This example follows a 73-residue minibinder, a small helical protein, set against elongation factor Ts from Actinomycetes, a factor that helps recycle EF-Tu during protein synthesis. The sequence shown may be one domain of the full protein. All the structures and binding outcomes described here were computed by structure prediction; none was measured in a laboratory.

Target sequence: MSAFTAADVKRLRDATGAGMMDCKKALTEADGDYDKAVEFLRVKGAKDVGKRLERSTTNGVVVSKDGALLELDCETDFVAKNADFVALADRLLEIGLQNTPADAEALLNTEVDGQTVAALVEGESARIGEKLVLSRFVAFEGATATYLHKRATDLPPAIGVAVQYSGGSEDAARSLAMHIAAARPRYLTRDEVPAEAVETERRVAEQTAKEEGKPEQAITKIVEGRVNAYYKDFVLLEQPSITEPKRTVKQIVDEAGMTVERFARFEVGQA

Starting design: SKYKPLVIKLAFFLSGRQTREMFDAFEKLEEGKKNGKLEEAVFEMFKLMDKFDGLISEEVIEEMFDYLAELQQ

Modelled complex:
């Protein structure tokens, strides 16, 4: 029976900045005596090995409406928080819905009230004093589910997903959109993976295994395992469910009677 | 189970493989509560939390501590 609990470890970490295992060791040495554990860590010169939360060097927002997604990027979180910036993204999305361009490049070339969308964005960029980039746009037809995710409460959504589907239910499609937002697939099916991408993964896996000094006779199996992991990481239908990892996304959507036609995932600061 | 919403939150900070490690650790916590090995499971979770320190927001870390505290009741 331990003389201390997770709450004691948390309190010690909060007070000292030490890593959790260092806090556990201090409490163990102090036989659960919190004040002695604090003293141990302060005498030791508590080492804060925690990393700051990594943040995107790019800021922006993803907005959605009626089966469409749009990403508008900016330089700082000050601009991203600004209601006028978010309103601009919403306006650009509405222009896209009304004109049905194929992508962001086509949207930028769309004319509204005698000026291109590109000129509109440039004008706002000049007024705000930051570079603004309309980086991505997609619009799906038919049944669509969307999900927007905020990384922080005070920032607008930085991740957006749209799923075009048939069958199933809205609940199943929204659950899938949330999975896509979190699990970051790049492809719907294995057939969509470019042969070049697979061959690149093979070369990297082989070189990595050689640099790690793996025996030659093991390299083939190591490379095949890495290629299979690549498919499981990036092909939506082959990904495991986040909360039911023994089931694949394919099994879940099949059991829901749902067909996924396509998806889009936009994330500010990521490709 | 009560930890699955936390796993979803963690997935936004961690890779797919890191998220699966966390899922497995939460499963061991639930099993440890039932079979009297909760202390061991909690220390294994602490190892993972240290391993991923700096990647997870402090808000989610706080929720994880709340979950652990409830299990130890």
């Amino acid at each position: 029976m331990s003389a201390f609990t997770a709450a004691d470890v948390k309190r010690l970490r909060d007070a000292t900045g030490a890593g959790m295992m260092d806090c556990k060791k201090a409490l163990t040495e102090a036989d659960g005596d919190y004040d002695k554990a604090v003293e141990f860590l302060r005498v030791k010169g508590a080492k804060d090995v925690g990393k700051r939360l990594e943040r995107s060097t790019t800021n922006g927002v993803v907005v959605s409406k009626d089966g469409a997604l749009l990403e508008l990027d900016c330089e700082t979180d000050f601009v991203a928080k600004n209601a006028d910036f978010v309103a601009l993204a919403d306006r650009l999305l509405e222009i896209g819905l009304q004109n049905t361009p194929a992508d962001a490049e086509a949207l930028l070339n769309t004319e509204v009230d005698g000026q291109t969308v590109a000129a509109l964005v440039e004008g706002e960029s000049a007024r705000i004093g930051e570079k603004l980039v309309l980086s991505r746009f997609v619009a799906f037809e038919g049944a669509t589910a969307t999900y927007l995710h905020k990384r922080a409460t005070d920032l607008p959504p930085a991740i957006g997903v749209a799923v075009q589907y048939s069958g199933g239910s809205e609940d199943a499609a929204r659950s899938l959109a949330m999975h896509i937002a979190a699990a970051r697939p790049r492809y719907l099916t294995r057939d969509e993976v470019p042969a070049e991408a697979v061959e690149t993964e093979r070369r990297v896996a082989e070189q990595t295994a050689k640099e790690e000094g793996k025996p030659e006779q093991a390299i083939t199996k190591i490379v095949e395992g890495r290629v299979n992991a690549y498919y499981k990481d990036f092909v939506l239908l082959e990904q495991p469910s986040i909360t039911e990892p023994k089931r694949t996304v394919k099994q879940i959507v099949d059991e829901a009677g749902m067909t996924v036609e396509r998806f889009a995932r936009f994330e500010v600061g990521q490709a | 189970s009560k930890y699955k919403p936390l796993v979803i939150k963690l997935a936004f900070f961690l890779s797919g493989r890191q998220t699966r490690e966390m899922f497995d650790a939460f499963e061991k916590l639930e099993e440890g509560k039932k079979n009297g090995k909760l202390e061991e499971a909690v220390f294994e979770m602490f190892k993972l939390m240290d391993k991923f320190d700096g990647l997870i927001s402090e808000e989610v870390i706080e929720e994880m501590f709340d979950y652990l505290a409830e299990l130890q009741q």

In its predicted pose, the starting design touched two separate regions of the target. Helix 1 lay against a surface formed by later parts of the target chain. There the binder's F12 packed on the target's H149, I159, A181 and A182, I8 packed on M178 and T243, and K4 reached the backbone of T243. The backbones of A11, F12 and L14 hydrogen-bonded to the target's R184. From helix 2, F23 packed on T243 and P245.

Helices 3 and 4 faced the beginning of the target chain. F46 and F65 packed among A6, V9 and M20, while D53 and E58 formed salt bridges with R13. Between the two regions, F13 lay against the target's L53. This design was the first incumbent, and each candidate below was compared with the incumbent of its moment.

## Candidate 1: F13I

When F13I was applied, contact with the target was predicted to weaken, and the incumbent stayed. F13 sits near the end of helix 1, where its aromatic ring packed on the target's L53. With isoleucine there, the model could not settle on a reliable pose, so no replacement contact can be read. One inference is that the smaller, non-aromatic side chain covered L53 less well.

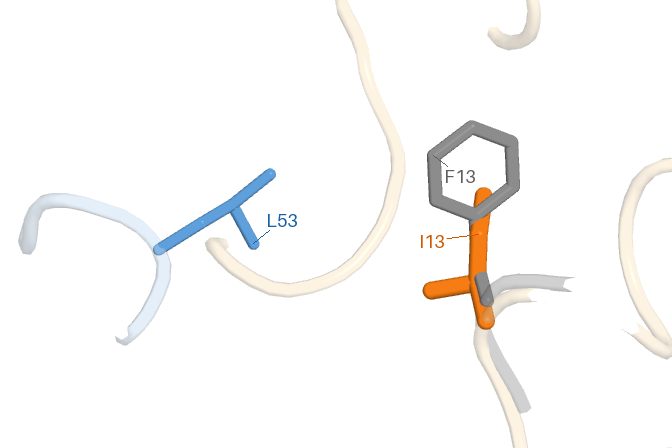
F13I, with the old side chain in gray, the new one in orange and the target's L53 in blue. These views use one predicted model apiece and draw its polar contacts as dashes; the description keeps to bonds found in a majority of the models.

## Candidate 2: D53R

The interaction between the target and the D53R variant was predicted to be essentially unaffected, so the incumbent was kept. D53 lies in the loop between helices 3 and 4, and its negative charge paired with the target's R13. The arginine reversed that charge and found a different partner, packing on the target's D48 and forming a salt bridge with it. One ionic contact had replaced another, which probably explains the even result.

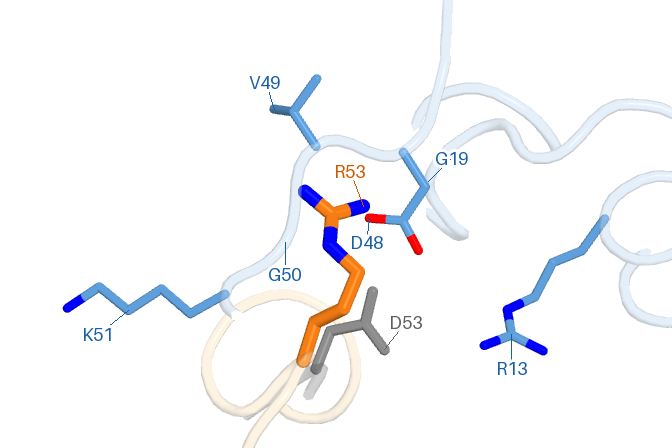
D53R, drawn with target residues including R13 and D48.

## Candidate 3: F65H

Following F65H, this binder was predicted to bind the target more strongly, and it became the incumbent. F65, on helix 4, had packed on the target's A6, V9, K10 and M20. H65 kept no lasting contact with the target. Nearby, E39 lost its packing on S2, D50 its packing on G19, and D53 its salt bridge with R13. The listed contacts do not explain the gain, since they record only losses.

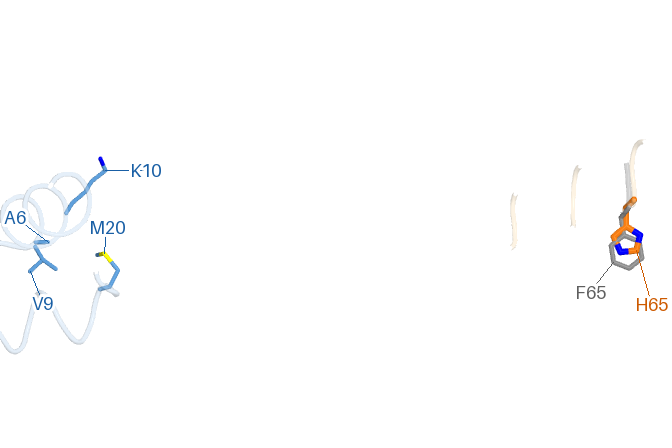
F65H, drawn with the target's A6, V9, K10 and M20.

## Candidate 4: F13Y + G16I + F46Y

Here F13Y + G16I + F46Y raised predicted binding, and all three changes were carried forward. In the incumbent, none of these positions held a steady contact with the target. Afterwards, I16, at the start of helix 2, packed on the target's D233, Q239 and P240. Y13 made only a marginal approach to R151, and Y46, on helix 3, still touched nothing steadily. The new packing by I16 may have helped, but the changes were tested together, so none can be credited alone.

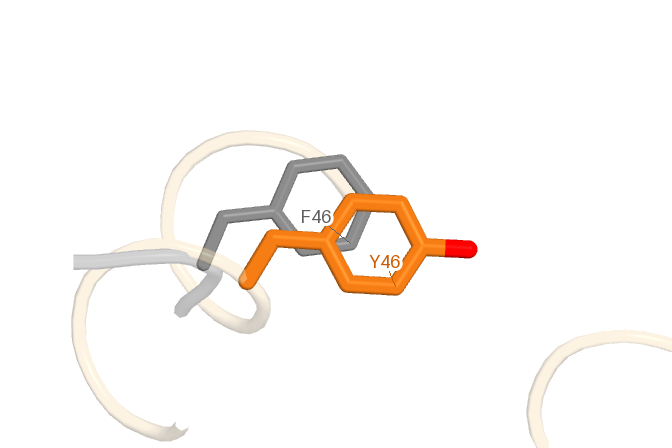
F46Y, with no target residue close enough to be drawn.

## Candidate 5: A11L

Against the incumbent, A11L was predicted to lose on binding by a wide margin, and it was not kept. A11 sits on helix 1, where its backbone hydrogen-bonded to the target's R184 and its small side chain packed on I242. The leucine variant gave no dependable pose. Leucine is just as greasy as alanine but considerably larger, so a likely reason is that this close-packed spot had no room for it.

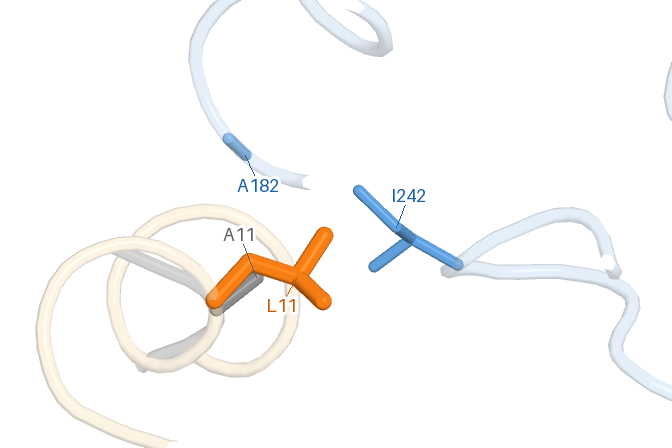
A11L, laid onto the earlier design's pose, with the target's A182 and I242.

## Candidate 6: I16G + Y46F + H65F

When I16G + Y46F + H65F was applied, contact with the target was predicted to weaken greatly, and the incumbent stayed. The group returned three positions to their starting residues. F46 again packed on the target's A6, V9, M20 and K24, and F65 on A6, V9, K10 and M20. M49 and L68 also regained contacts in that region, and A11 packed on A182. Against this, G16 lost the packing that I16 had made on D233, Q239 and P240, and I8 no longer packed on M178.

The candidate therefore gained more contacts than it lost and still fell well behind. The contact list does not explain why, and the grouping leaves the responsible change unknown. A longer list of contacts is not in itself a better interface.

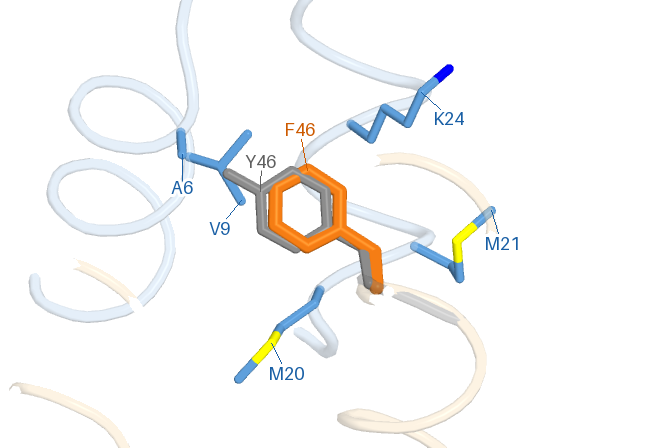
Y46F, with the old binder laid onto the new pose, beside target residues including A6, V9 and M20.

## Candidate 7: I16N

The interaction between the target and the I16N variant was predicted to benefit greatly, and N16 entered the incumbent. I16 had packed on the target's D233, Q239 and P240. The asparagine side chain instead hydrogen-bonded to the backbones of A183 and D233 and to the side chain of D233, while also packing on A183. The pose shifted, costing A11 its packing on I242 and R17 its salt bridge with D233.

The probable advantage is polarity: asparagine can hydrogen-bond with polar groups that isoleucine can only cover.

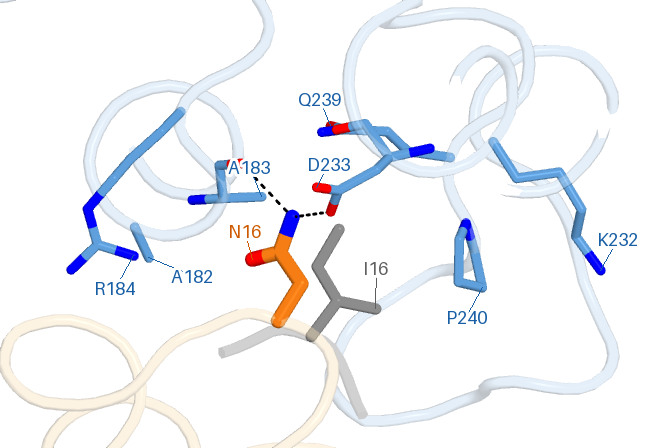
I16N, drawn with target residues including A183, D233 and P240.

## Candidate 8: V7P + I8V + F12R

Following V7P + I8V + F12R, this binder was predicted to bind the target far more weakly, and the incumbent remained. All three positions are on helix 1. V7 had only grazed the target's I242, I8 had packed on M178 and T243, and F12 had packed on H149, I159, A181 and A182. The variant could not be placed with confidence. Proline tends to disrupt helices, and arginine brings charge to a greasy contact; either could have contributed, but the group does not separate them.

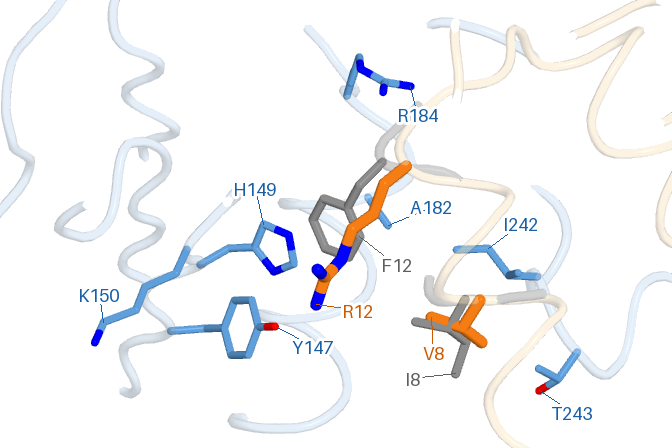
I8V and F12R, laid onto the earlier design's pose, with target residues including H149, A182 and T243.

## Candidate 9: I8A + F12W + L14M

Here I8A + F12W + L14M lowered predicted binding sharply, and none of the changes was kept. I8 and F12 supplied greasy packing from helix 1, while L14, in the loop that follows, hydrogen-bonded through its backbone to the target's R184. No trustworthy pose emerged for the variant. I8A removed bulk and F12W added it, so the fit may have suffered at both positions, though the share of each change is unknown.

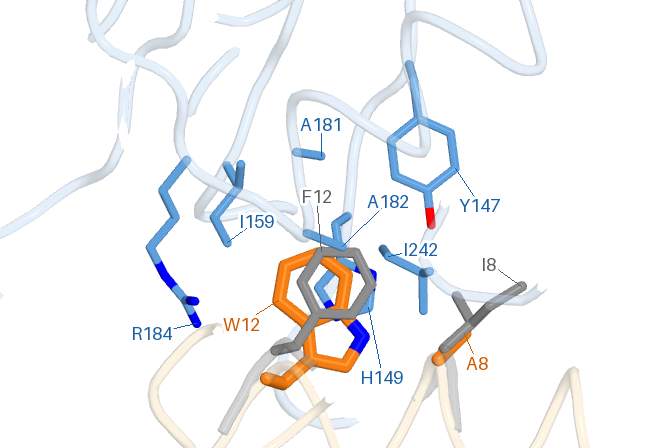
I8A and F12W, laid onto the earlier design's pose, with target residues including H149, I159 and A181.

## Candidate 10: F23I

Against the incumbent, F23I was predicted to lose heavily on binding, and F23 was retained. This helix 2 residue packed on the target's T243 and P245. I23 kept P245 but lost T243, and the pose shifted. R20 gained a salt bridge with the target's D233, while N16 lost its hydrogen bond to that residue's side chain. Isoleucine probably could not replace the broad aromatic face of phenylalanine, and the new salt bridge did not make up the difference.

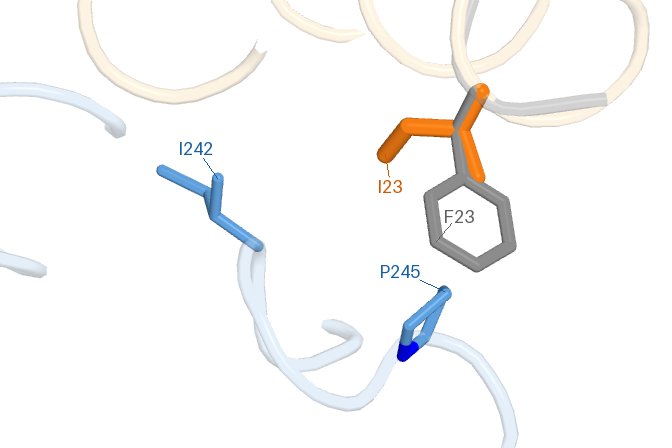
F23I, with the old binder laid onto the new pose, beside the target's I242 and P245.

## Candidate 11: A11L

When A11L was applied, now alongside N16, contact with the target was predicted to weaken greatly, and the incumbent stayed. A11 no longer packed on I242 in this design, but its backbone still hydrogen-bonded to the target's R184. Once more the leucine version yielded no reliable pose. The same change had now failed in two different incumbents, which supports the inference that added bulk is poorly tolerated here.

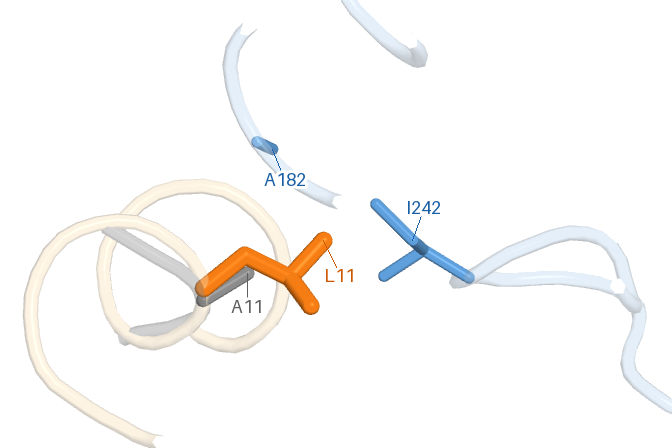
A11L, laid onto the earlier design's pose, with the target's A182 and I242.

## Candidate 12: F12Q + Y13W + F23M

The interaction between the target and the F12Q + Y13W + F23M variant was predicted to suffer badly, so the incumbent was unchanged. F12 and F23 provided aromatic packing, and the side chain of Y13 hydrogen-bonded to the backbone of the target's R151. The model found no secure placement for the variant. Two aromatic rings had been removed and the tyrosine hydroxyl lost, any of which might matter, but the test cannot apportion the damage.

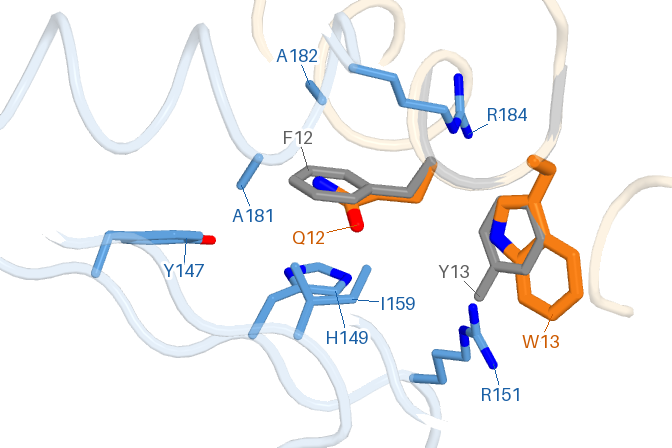
F12Q and Y13W, laid onto the earlier design's pose, with target residues including H149, R151 and A181.

## Candidate 13: N16R

Following N16R, this binder was predicted to bind the target far more weakly, and N16 was kept. R16 formed a salt bridge with the target's D233 and packed on D233 and P240. It lost the asparagine's hydrogen bonds to the backbones of A183 and D233. The pose shifted too: the backbones of A11 and L14 gave up their hydrogen bonds to R184, although A11 packed on I242. Opposite charge alone was evidently not enough; the larger arginine probably could not sit where asparagine had.

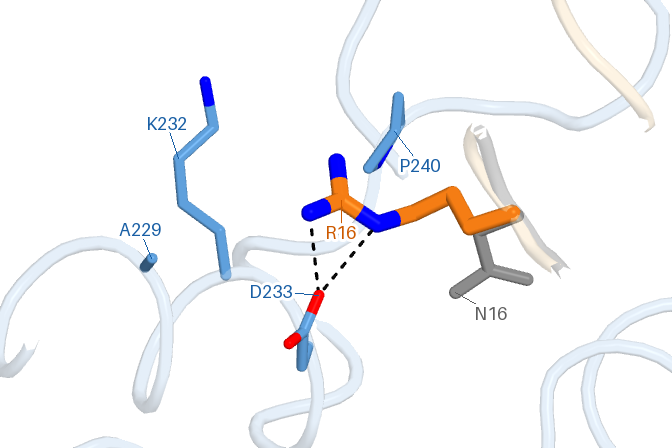
N16R, with the old binder laid onto the new pose, beside target residues including D233 and P240.

## Candidate 14: V7I + L14W + N16F

Here V7I + L14W + N16F lowered predicted binding by a large margin, and the incumbent stood. V7 had made only slight contact with the target's I242, L14 had offered its backbone to R184, and N16 had hydrogen-bonded to A183 and D233. The variant's pose was too uncertain to interpret. Phenylalanine cannot make the side-chain hydrogen bonds of asparagine, a plausible part of the loss, but the other two changes may also have contributed.

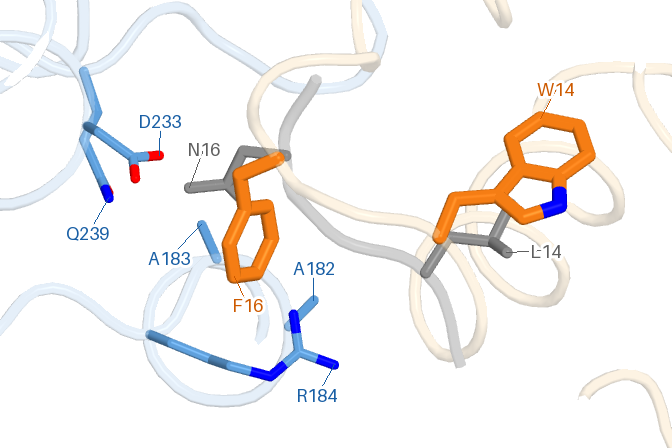
L14W and N16F, laid onto the earlier design's pose, with target residues including A183, R184 and D233.

## Candidate 15: S15A

Against the incumbent, S15A was predicted to lose on binding, clearly but not drastically, and S15 was retained. This residue lies in the loop between helices 1 and 2, and neither serine nor alanine held a steady contact with the target. The pose nevertheless shifted, and A11 packed on I242. The contacts do not account for the loss.

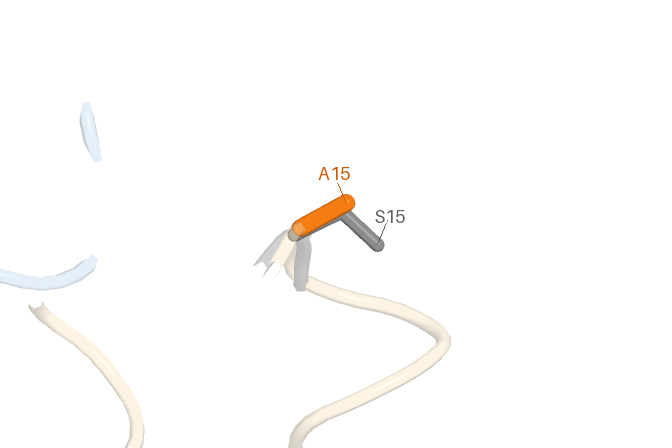
S15A, with the old binder laid onto the new pose and no target residue close enough to be drawn.

## Candidate 16: F12R

When F12R was applied on its own, contact with the target was predicted to weaken greatly, and F12 stayed. The phenylalanine packed on the target's H149, I159, A181 and A182, and its backbone hydrogen-bonded to R184. The arginine variant had no well-defined pose. Placing a positive charge against this largely greasy patch is the likely fault. The test also showed that F12R was enough by itself to cause a large predicted loss, without the changes that had accompanied it earlier.

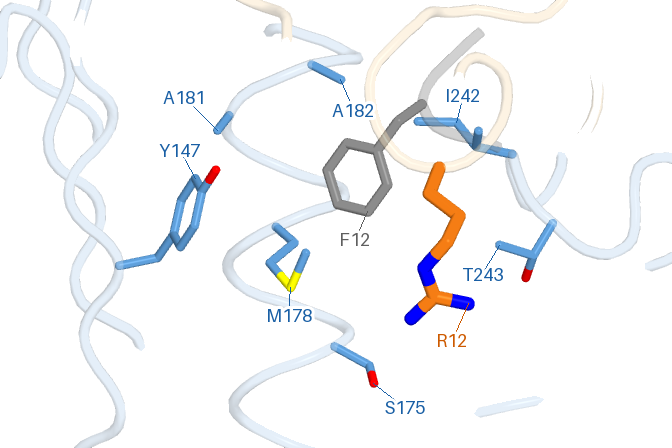
F12R, drawn with target residues including M178, A181 and A182.

## The final design and its lessons

The best design overall was the one that introduced I16N. It differed from the start by F13Y, G16N, F46Y and F65H, and was predicted to bind far better.

Final design: SKYKPLVIKLAFYLSNRQTREMFDAFEKLEEGKKNGKLEEAVFEMYKLMDKFDGLISEEVIEEMHDYLAELQQ

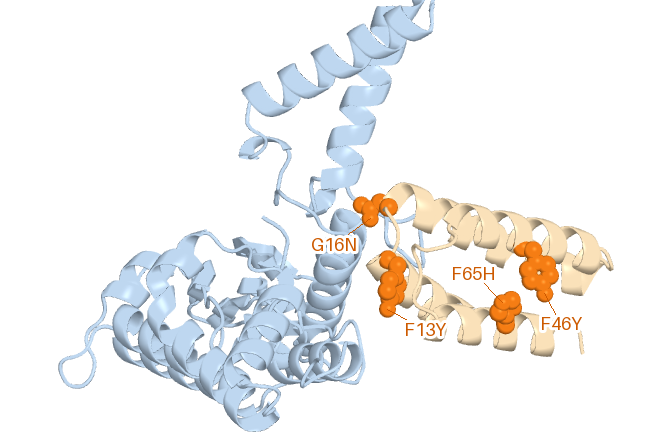
The whole final complex, with the target in pale blue, the binder in pale orange and the side chains that differ from the start as orange spheres.

The predicted interface of this design was carried by helices 1 and 2 and the loop between them. For this target, the predictions favor an aromatic residue at position 12, set among H149, I159, A181 and A182. Arginine there failed alone, while tryptophan and glutamine failed only within groups. Phenylalanine is also favored at position 23, against T243 and P245, since isoleucine lost heavily by itself.

Position 11 calls for a small side chain, as leucine failed twice. Position 16 favors a compact polar one that can hydrogen-bond to A183 and D233: asparagine far surpassed isoleucine, and arginine fell far short despite its salt bridge. I8 and L14 are best left alone, though their replacements were tried only in groups. K4, which reached the backbone of T243, was never varied. Serine is favored at position 15 for reasons the contacts do not reveal. Tyrosine at position 13 can reach the backbone of R151, but its own contribution was never isolated.

Contacts from helices 3 and 4 appear less valuable. F65H helped while giving them up, and D53R made little difference. What the predictions advise against is bulk at position 11, charge at position 12, and judging a design by how many contacts it makes.